The binder, a nanobody, covered a surface of a secreted protein from Puccinia made up of a short strand, several neighbouring loops and part of a helix. The surface mixed aromatic and aliphatic side chains with polar groups and exposed backbone.

Target sequence: MQFLGISKGSLVVSMYLIVACTANTPYFECSTYPYCVTKDISVSPMKYNFLWATPTLATDTWTCNGALLHACCVHPTGFLNARKHKRPLILDSNQFYNTFQCTEV

Starting nanobody: QVQLQESGGGLVQPGGSLRLSCTASESNVRIFVAGWYRQISGKERELVARIFIRLGTADYSDSVKGRFTITRDNTKNTVYLQMNSLKRGDTAVYYCNANIIGNGLLEEIWGQGTQVTVSS

Predicted structure:
Amino acid sequence: MQFLGISKGSLVVSMYLIVACTANTPYFECSTYPYCVTKDISVSPMKYNFLWATPTLATDTWTCNGALLHACCVHPTGFLNARKHKRPLILDSNQFYNTFQCTEV
Amino acid sequence: QVQLQESGGGLVQPGGSLRLSCTASESNVRIFVAGWYRQISGKERELVARIFIRLGTADYSDSVKGRFTITRDNTKNTVYLQMNSLKRGDTAVYYCNANIIGNGLLEEIWGQGTQVTVSS
């Protein structure tokens, strides 16, 4: 690929595109209990809907499909058991942050 | 498909020791988190010890700290619970629990339980 003409802007654009690409990775690290969540801020206290975190080939690295939030919890929330029984898991913010010691990552 | 095989339970006198083991039945799965829970008769199942495989760190309930040690052997896909200085209050059914990654899925698996009885 050749540059069209002599342009200083080509190098700046290339650097910007590289940064933008890395800033949009869907992966997160969690060495405890990983989850994907959506957050319903229309209610008080706010609610977290739990969804699968998909393992990757990299150690302790997970992905969420779509624009989901990433959660890493110190304690298991019971989501894997709820999923096995085809039930949703929804936690309020006190359960999310205090009971299960989750963080958004 | 994946099963946890537990062993090492039994009858022991107070002050004695037992070593529980828990092995995943398939070698192509990765254990991510593993541990032991126990159910004392008439009570809810409670955490005893767990190990986060990649961190290498372990959590213990207050009632067993200093007496129980959880370790792993990745070459055998096995987790061990060394139980020392056993007390009558440690009498329970002990269940192995693991979160495993197999076939692109994270799954929680429970063992069938093994009885530990501390009695003179």

Residues were numbered sequentially along each chain, not by an antibody scheme. All structures and binding effects described here were computed, and experiments would be needed to confirm them. Each variant was made from the best design so far and compared with it.

## Variant 1

L55V + L106R changed two binder leucines: Leu55 in CDR2 rested on the target's Ser31, and Leu106 in CDR3 on Pro34, Trp62 and Leu80. The predicted effect was strongly negative, and no reliable pose emerged. A charge probably suited that hydrophobic patch poorly, although shortening residue 55 may also have mattered.

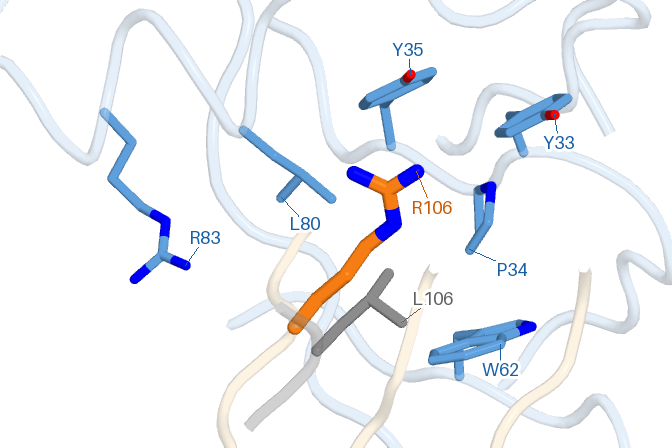
L106R is overlaid on the earlier pose near target Pro34, Trp62 and Leu80, with the old side chain gray, the new one orange and target residues blue. Each close-up shows one of several predicted models, with close polar atoms joined by dashes; the text follows the consensus of the predictions, so the two can differ.

## Variant 2

In F52Y + G104R, the replaced residues were Phe52, which lay against the target's Thr32 and Tyr33, and CDR3 Gly104, which grazed Thr54 and Pro55. The modelled interaction became much weaker. With no dependable complex to inspect, the added hydroxyl and the bulky charge both remained possible causes.

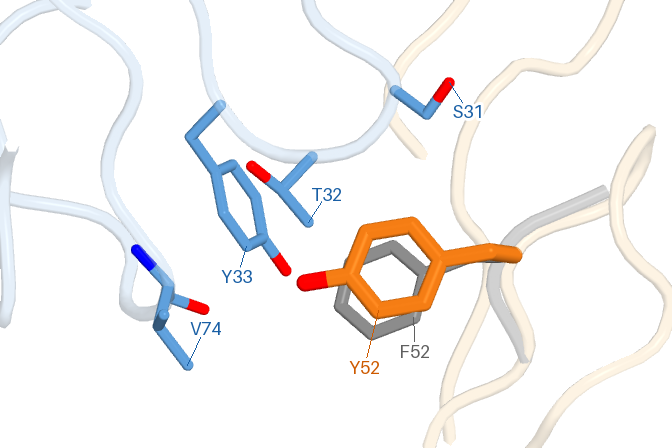
F52Y is overlaid on the earlier pose beside target Thr32 and Tyr33.

## Variant 3

G104L + L106D altered the glycine near the target's Pro55 and the leucine on Pro34, Trp62 and Leu80. This variant was expected to be a far weaker binder and could not be placed with confidence. Aspartate was the likelier cause, since a carboxylate is costly to bury among nonpolar side chains.

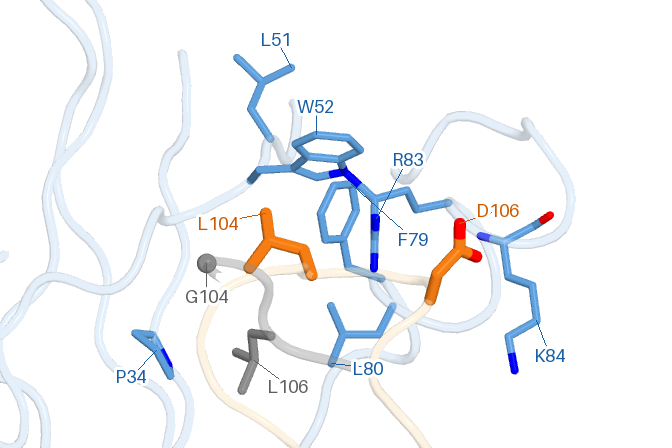
G104L + L106D is overlaid on the earlier pose, with target Pro34, Trp52, Phe79 and Leu80.

## Variant 4

F52P + R54K + L105I replaced Phe52 on the target's Thr32 and Tyr33, Arg54 against Thr59 and Asp60, and Leu105 at the edge of Pro55. The set was predicted to be very harmful, leaving the pose uncertain. Proline, the most drastic change, removed an aromatic ring and may have distorted CDR2.

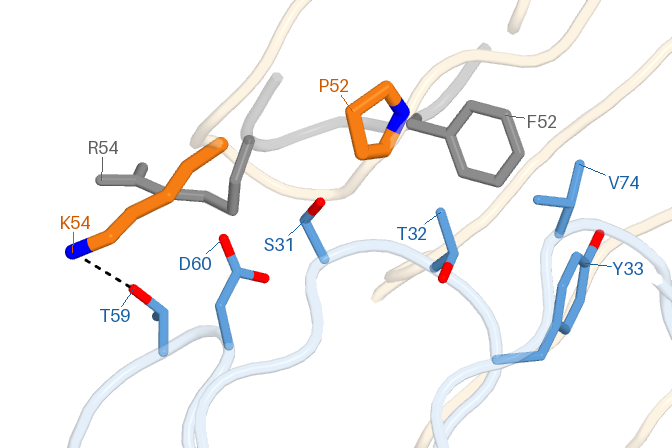
F52P + R54K is shown with target Thr32, Tyr33, Thr59 and Asp60.

## Variant 5

L106I + E108Y changed Leu106 and Glu108, which both touched the target's Leu80, with Leu106 also reaching Pro34 and Trp62. The variant was predicted to bind much more weakly and had no credible pose. Isoleucine kept the hydrophobicity, so its different branching or the bulk of tyrosine may have spoiled the fit.

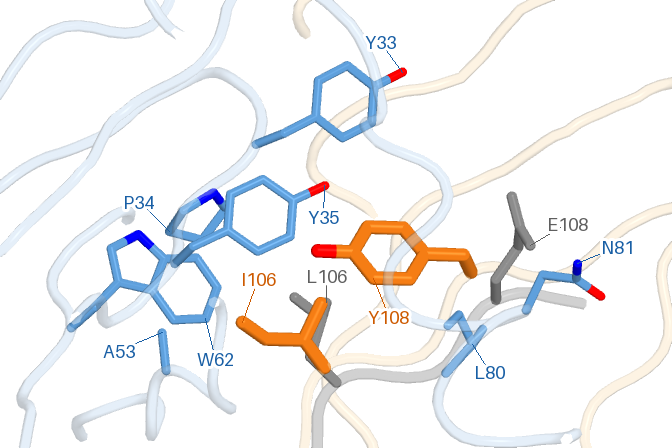
L106I + E108Y is shown with target Pro34, Trp62, Leu80 and Asn81.

## Variant 6

V33I + N99F enlarged Val33 in CDR1, which sat on the target's Tyr33, and Asn99 in CDR3, which only brushed Tyr33 and Leu80. The predicted effect was strongly positive, and this became the best design so far.

Ile33 reached the target's Thr32 as well as Tyr33, while the binder's Phe32 lost its contact with Thr32. Phe99 packed against Tyr33 and Leu80. The larger nonpolar side chains probably filled loose space around the target tyrosine, though their separate contributions were unknown.

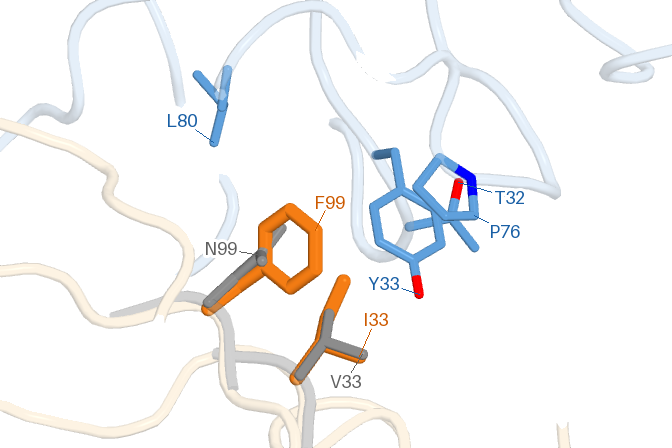
V33I + N99F is shown with target Thr32, Tyr33, Pro76 and Leu80.

## Variant 7

R50P + G104Y replaced CDR2 Arg50, which hydrogen-bonded to the target's Tyr33 and the Val74 backbone, and Gly104 near Thr54 and Pro55. The modelled interaction weakened sharply, with no trustworthy pose. Proline could donate neither hydrogen bond, a plausible cause, although the tyrosine was not tested alone.

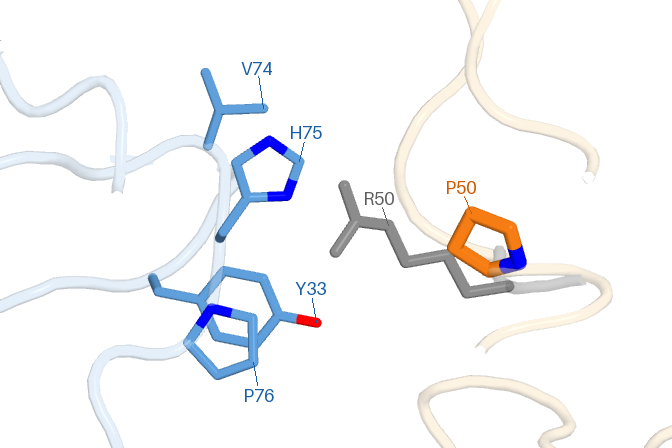
R50P is overlaid on the earlier pose near target Tyr33, Val74 and His75.

## Variant 8

R54G + I101V trimmed Arg54, which lay on the target's Thr59 and Asp60, and CDR3 Ile101, which lay on Pro55 and Trp62. The variant was expected to be a stronger binder, and both mutations were carried forward.

Val101 kept the same partners, whereas Gly54 only skimmed Ser31, Thr59 and Asp60. The contacts did not explain the gain, but the arginine appeared dispensable despite its acidic neighbour.

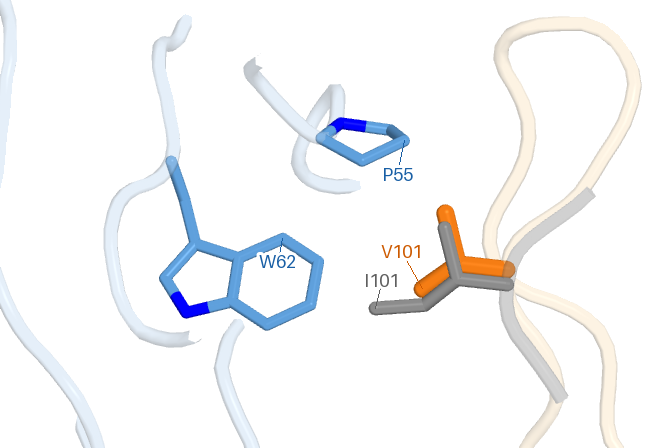
I101V is shown with target Pro55 and Trp62.

## Variant 9

R30N + I33Y changed CDR1 Arg30, then hydrogen-bonded to the target's Thr59 backbone, and Ile33, on Thr32 and Tyr33. Binding was predicted to be far weaker, and the complex could not be modelled reliably. Asparagine may have been too short to reach the backbone, or tyrosine too large for the space isoleucine filled.

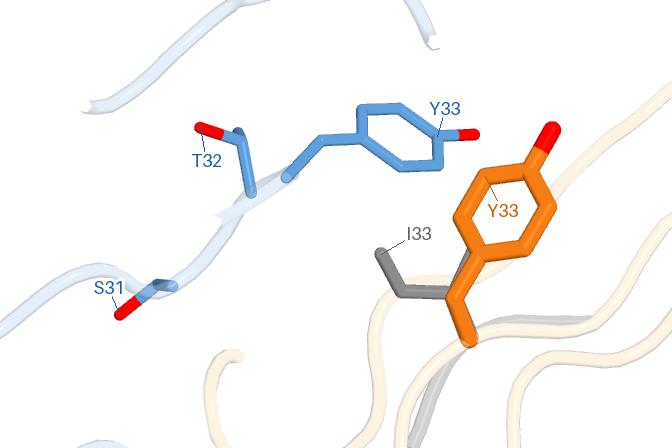
I33Y is overlaid on the earlier pose beside target Ser31, Thr32 and Tyr33.

## Variant 10

R30P + F52L + L105F replaced Arg30 at the target's Thr59 backbone, Phe52 on Thr32 and Tyr33, and Leu105 near Pro55. The predicted effect was large and negative, with no convincing pose. Losing a hydrogen-bond donor and an aromatic contact together may have been responsible.

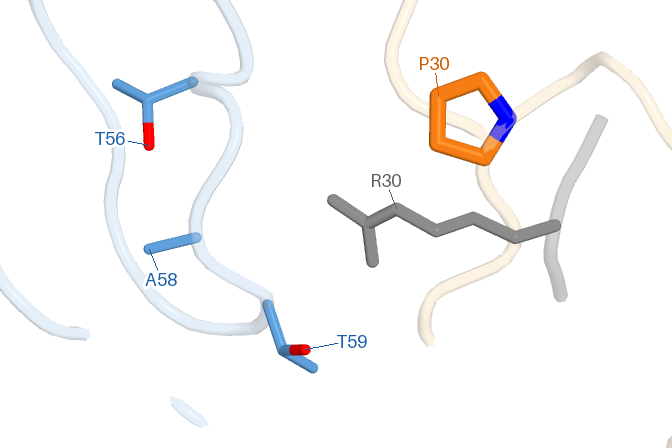
R30P is overlaid on the earlier pose near target Thr56, Ala58 and Thr59.

## Variant 11

F99L + L105I altered Phe99, between the target's Tyr33 and Leu80, and the peripheral Leu105 beside Pro55. The pair was predicted to be harmful.

Leu99 kept Tyr33 but exchanged Leu80 for Trp52, and Ile105 still only brushed Pro55. The binder's Phe32 gained contacts with Thr32 and Pro34. Leucine probably spanned the gap from Tyr33 to Leu80 less well than the ring had.

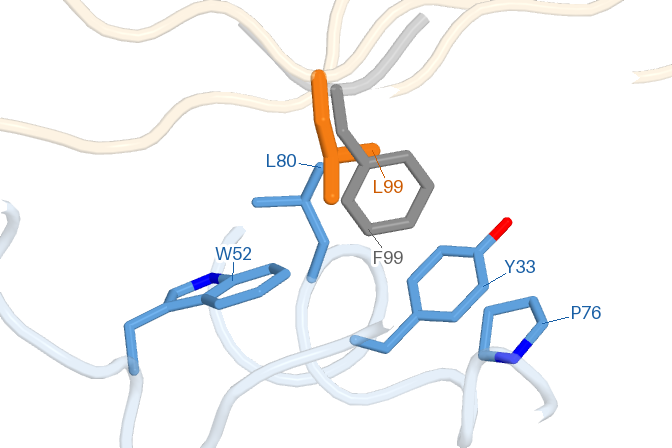
F99L is shown with target Tyr33, Trp52, Pro76 and Leu80.

## Variant 12

In F99M + V101Y, the outgoing residues were Phe99, on the target's Tyr33 and Leu80, and Val101, on Pro55 and Trp62. The modelled interaction got weaker.

Met99 left Tyr33 and lay against Pro34, Trp62 and Leu80, while Tyr101 kept only Pro55. The binder's Phe32 traded Ser31 and Asp60 for Pro55, and Phe52 lost Tyr33. The flexible methionine and bulky tyrosine seemed to rearrange the packing at the expense of the target's Tyr33.

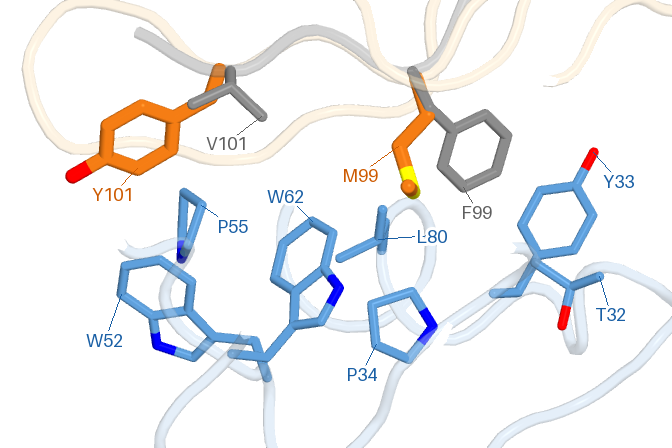
F99M + V101Y is shown with target Tyr33, Pro34, Pro55, Trp62 and Leu80.

## Variant 13

F52Y + F99N changed two phenylalanines that touched the target's Tyr33, with Phe52 also on Thr32 and Phe99 on Leu80. This was expected to be a much weaker binder.

Tyr52 kept Thr32 and hydrogen-bonded to the Val74 backbone but left Tyr33, which Arg50 now packed against. Asn99 hardly reached Tyr33 or Leu80. The binder's Phe32 swapped Ser31 and Asp60 for Pro34, and Leu106 lost Pro34. The new hydrogen bond apparently could not offset the lost aromatic packing.

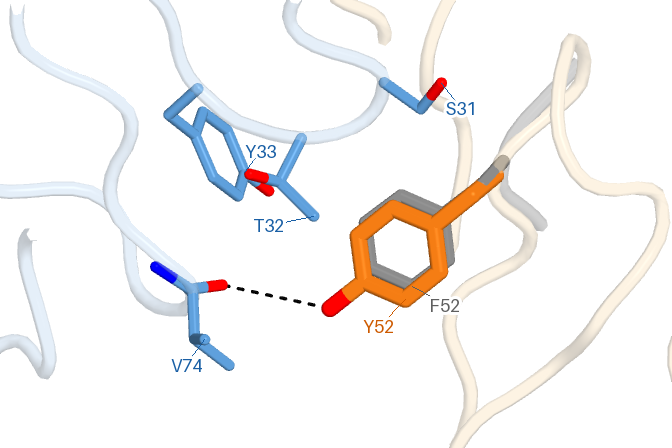
F52Y is shown with target Thr32, Tyr33 and Val74.

## Variant 14

R50Y + G54R + E108S replaced Arg50, bonded to the target's Tyr33 and Val74, Gly54, close to Ser31, Thr59 and Asp60, and Glu108, on Leu80. The combination was predicted to be highly harmful and gave no dependable pose. Arg54 had been compatible with a pose earlier, so losing Arg50 or Glu108 was the likelier cause.

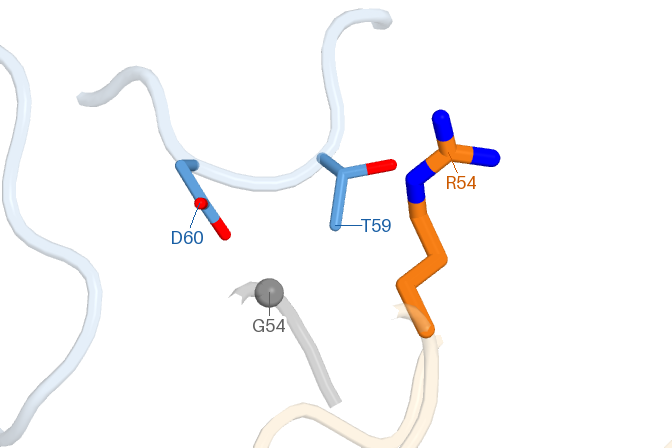
G54R is overlaid on the earlier pose beside target Thr59 and Asp60.

## Variant 15

F32H + G102Y + G104L changed CDR1 Phe32, which lay on the target's Ser31, Thr59, Asp60 and Trp62, and two CDR3 glycines. Gly102 had no steady contact, and Gly104 grazed Thr54 and Pro55. The variant was predicted to bind more tightly and became the best design so far.

His32 still packed against Ser31 and Trp62 and added hydrogen bonds to Asp60 and the Thr32 backbone. Tyr102 made no lasting contact, Leu104 only skimmed Pro55, and Phe52 lost Tyr33. A polar ring plausibly suited this partly polar site, although the glycine replacements may have helped by stiffening CDR3. The tolerance of Leu104 here also pointed to L106D as the problem in variant 3.

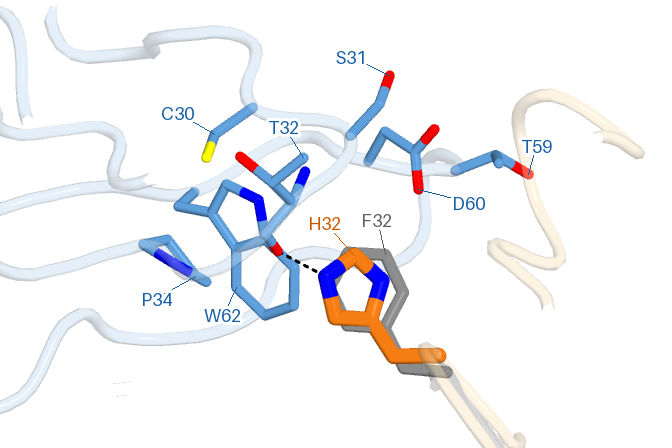
F32H is shown with target Ser31, Thr32, Asp60 and Trp62.

## Variant 16

R30S + F52L + E107F replaced Arg30, now bonded to the target's Thr56 backbone, Phe52, on Thr32, and Glu107, at the fringe of Leu80. The modelled interaction became far weaker.

Ser30 made no steady contact, whereas Leu52 kept Thr32 and Phe107 remained marginal. The lost backbone hydrogen bond was the clearest explanation, though F52L had also been part of variant 10 and may have contributed.

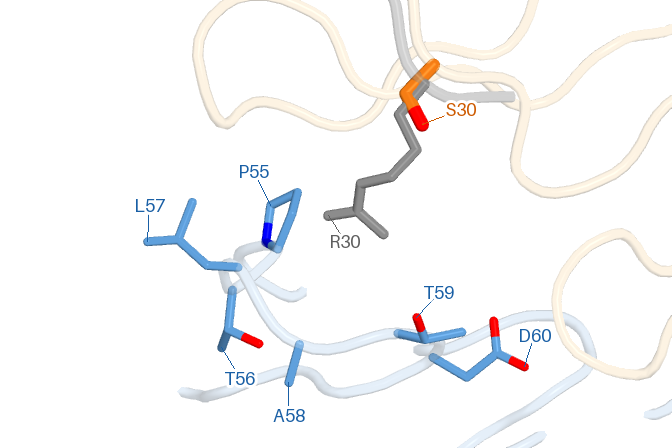
R30S is shown with target Thr56, Thr59 and Asp60.

## Variant 17

F99G + L104K changed Phe99, which in this design touched the target's Tyr33, Pro76 and Leu80, and Leu104, near Pro55. The predicted effect was strongly negative.

Gly99 scarcely reached Tyr33, Lys104 brushed Thr54 and Pro55, and the pose shifted. His32 gained a hydrogen bond to the Ser31 backbone, but Arg30 lost its bond to Thr56, Arg50 its bond to Tyr33, and Glu108 its contact with Leu80. Removing the ring probably left a cavity that unsettled the wider interface.

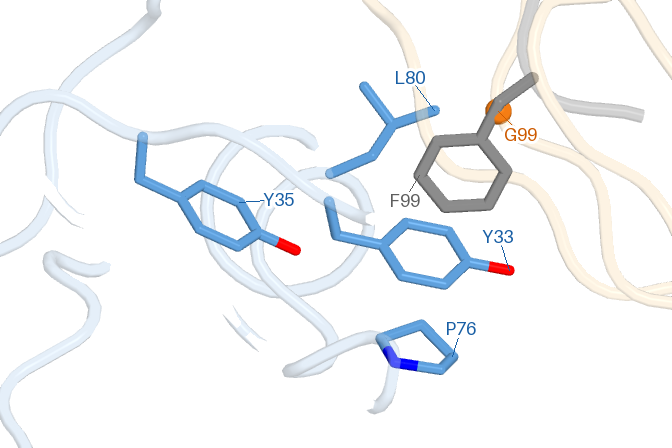
F99G is shown with target Tyr33, Pro76 and Leu80.

## The resulting design

Variant 15 was the best overall, carrying F32H + V33I + R54G + N99F + I101V + G102Y + G104L. Its interface was modelled with confidence, and it was predicted to bind much more tightly than the starting nanobody.

Final nanobody: QVQLQESGGGLVQPGGSLRLSCTASESNVRIHIAGWYRQISGKERELVARIFIGLGTADYSDSVKGRFTITRDNTKNTVYLQMNSLKRGDTAVYYCNAFIVYNLLLEEIWGQGTQVTVSS

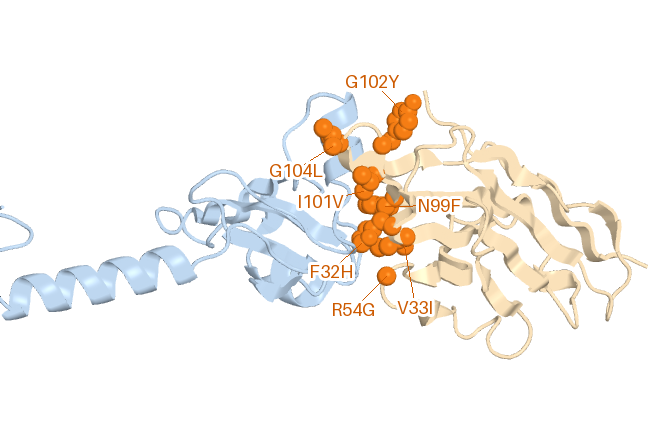
The final complex is shown with the target pale blue, the binder pale orange and the side chains that differ from the start as orange spheres.

## What the predictions favored

The predictions favored close nonpolar packing around the target's Tyr33, with the binder's Ile33 on Thr32 and Tyr33, and Phe99 spanning Tyr33, Pro76 and Leu80. Every variant that replaced Phe99 or the nearby Phe52 had weaker predicted binding. The target's Trp62 was best served by aliphatic side chains, with Val101 also covering Pro55, and Leu106 covering Pro34 and Leu80. Binder Leu55 on Ser31 and Glu108 on Leu80 completed the packing.

At the polar sites, the models favored long donors from the binder: Arg30 to the Thr56 backbone, and Arg50 to Tyr33 and the Val74 backbone. His32 offered both ring packing and hydrogen bonds to Asp60 and the Thr32 backbone, while position 54 needed no side chain.

The predictions argued against a charge at binder position 106, tyrosine at 33 or 101, a small or polar residue at 99, and loss of Arg30, Arg50 or Phe52. Because every variant combined mutations, these preferences for single positions remained inferences.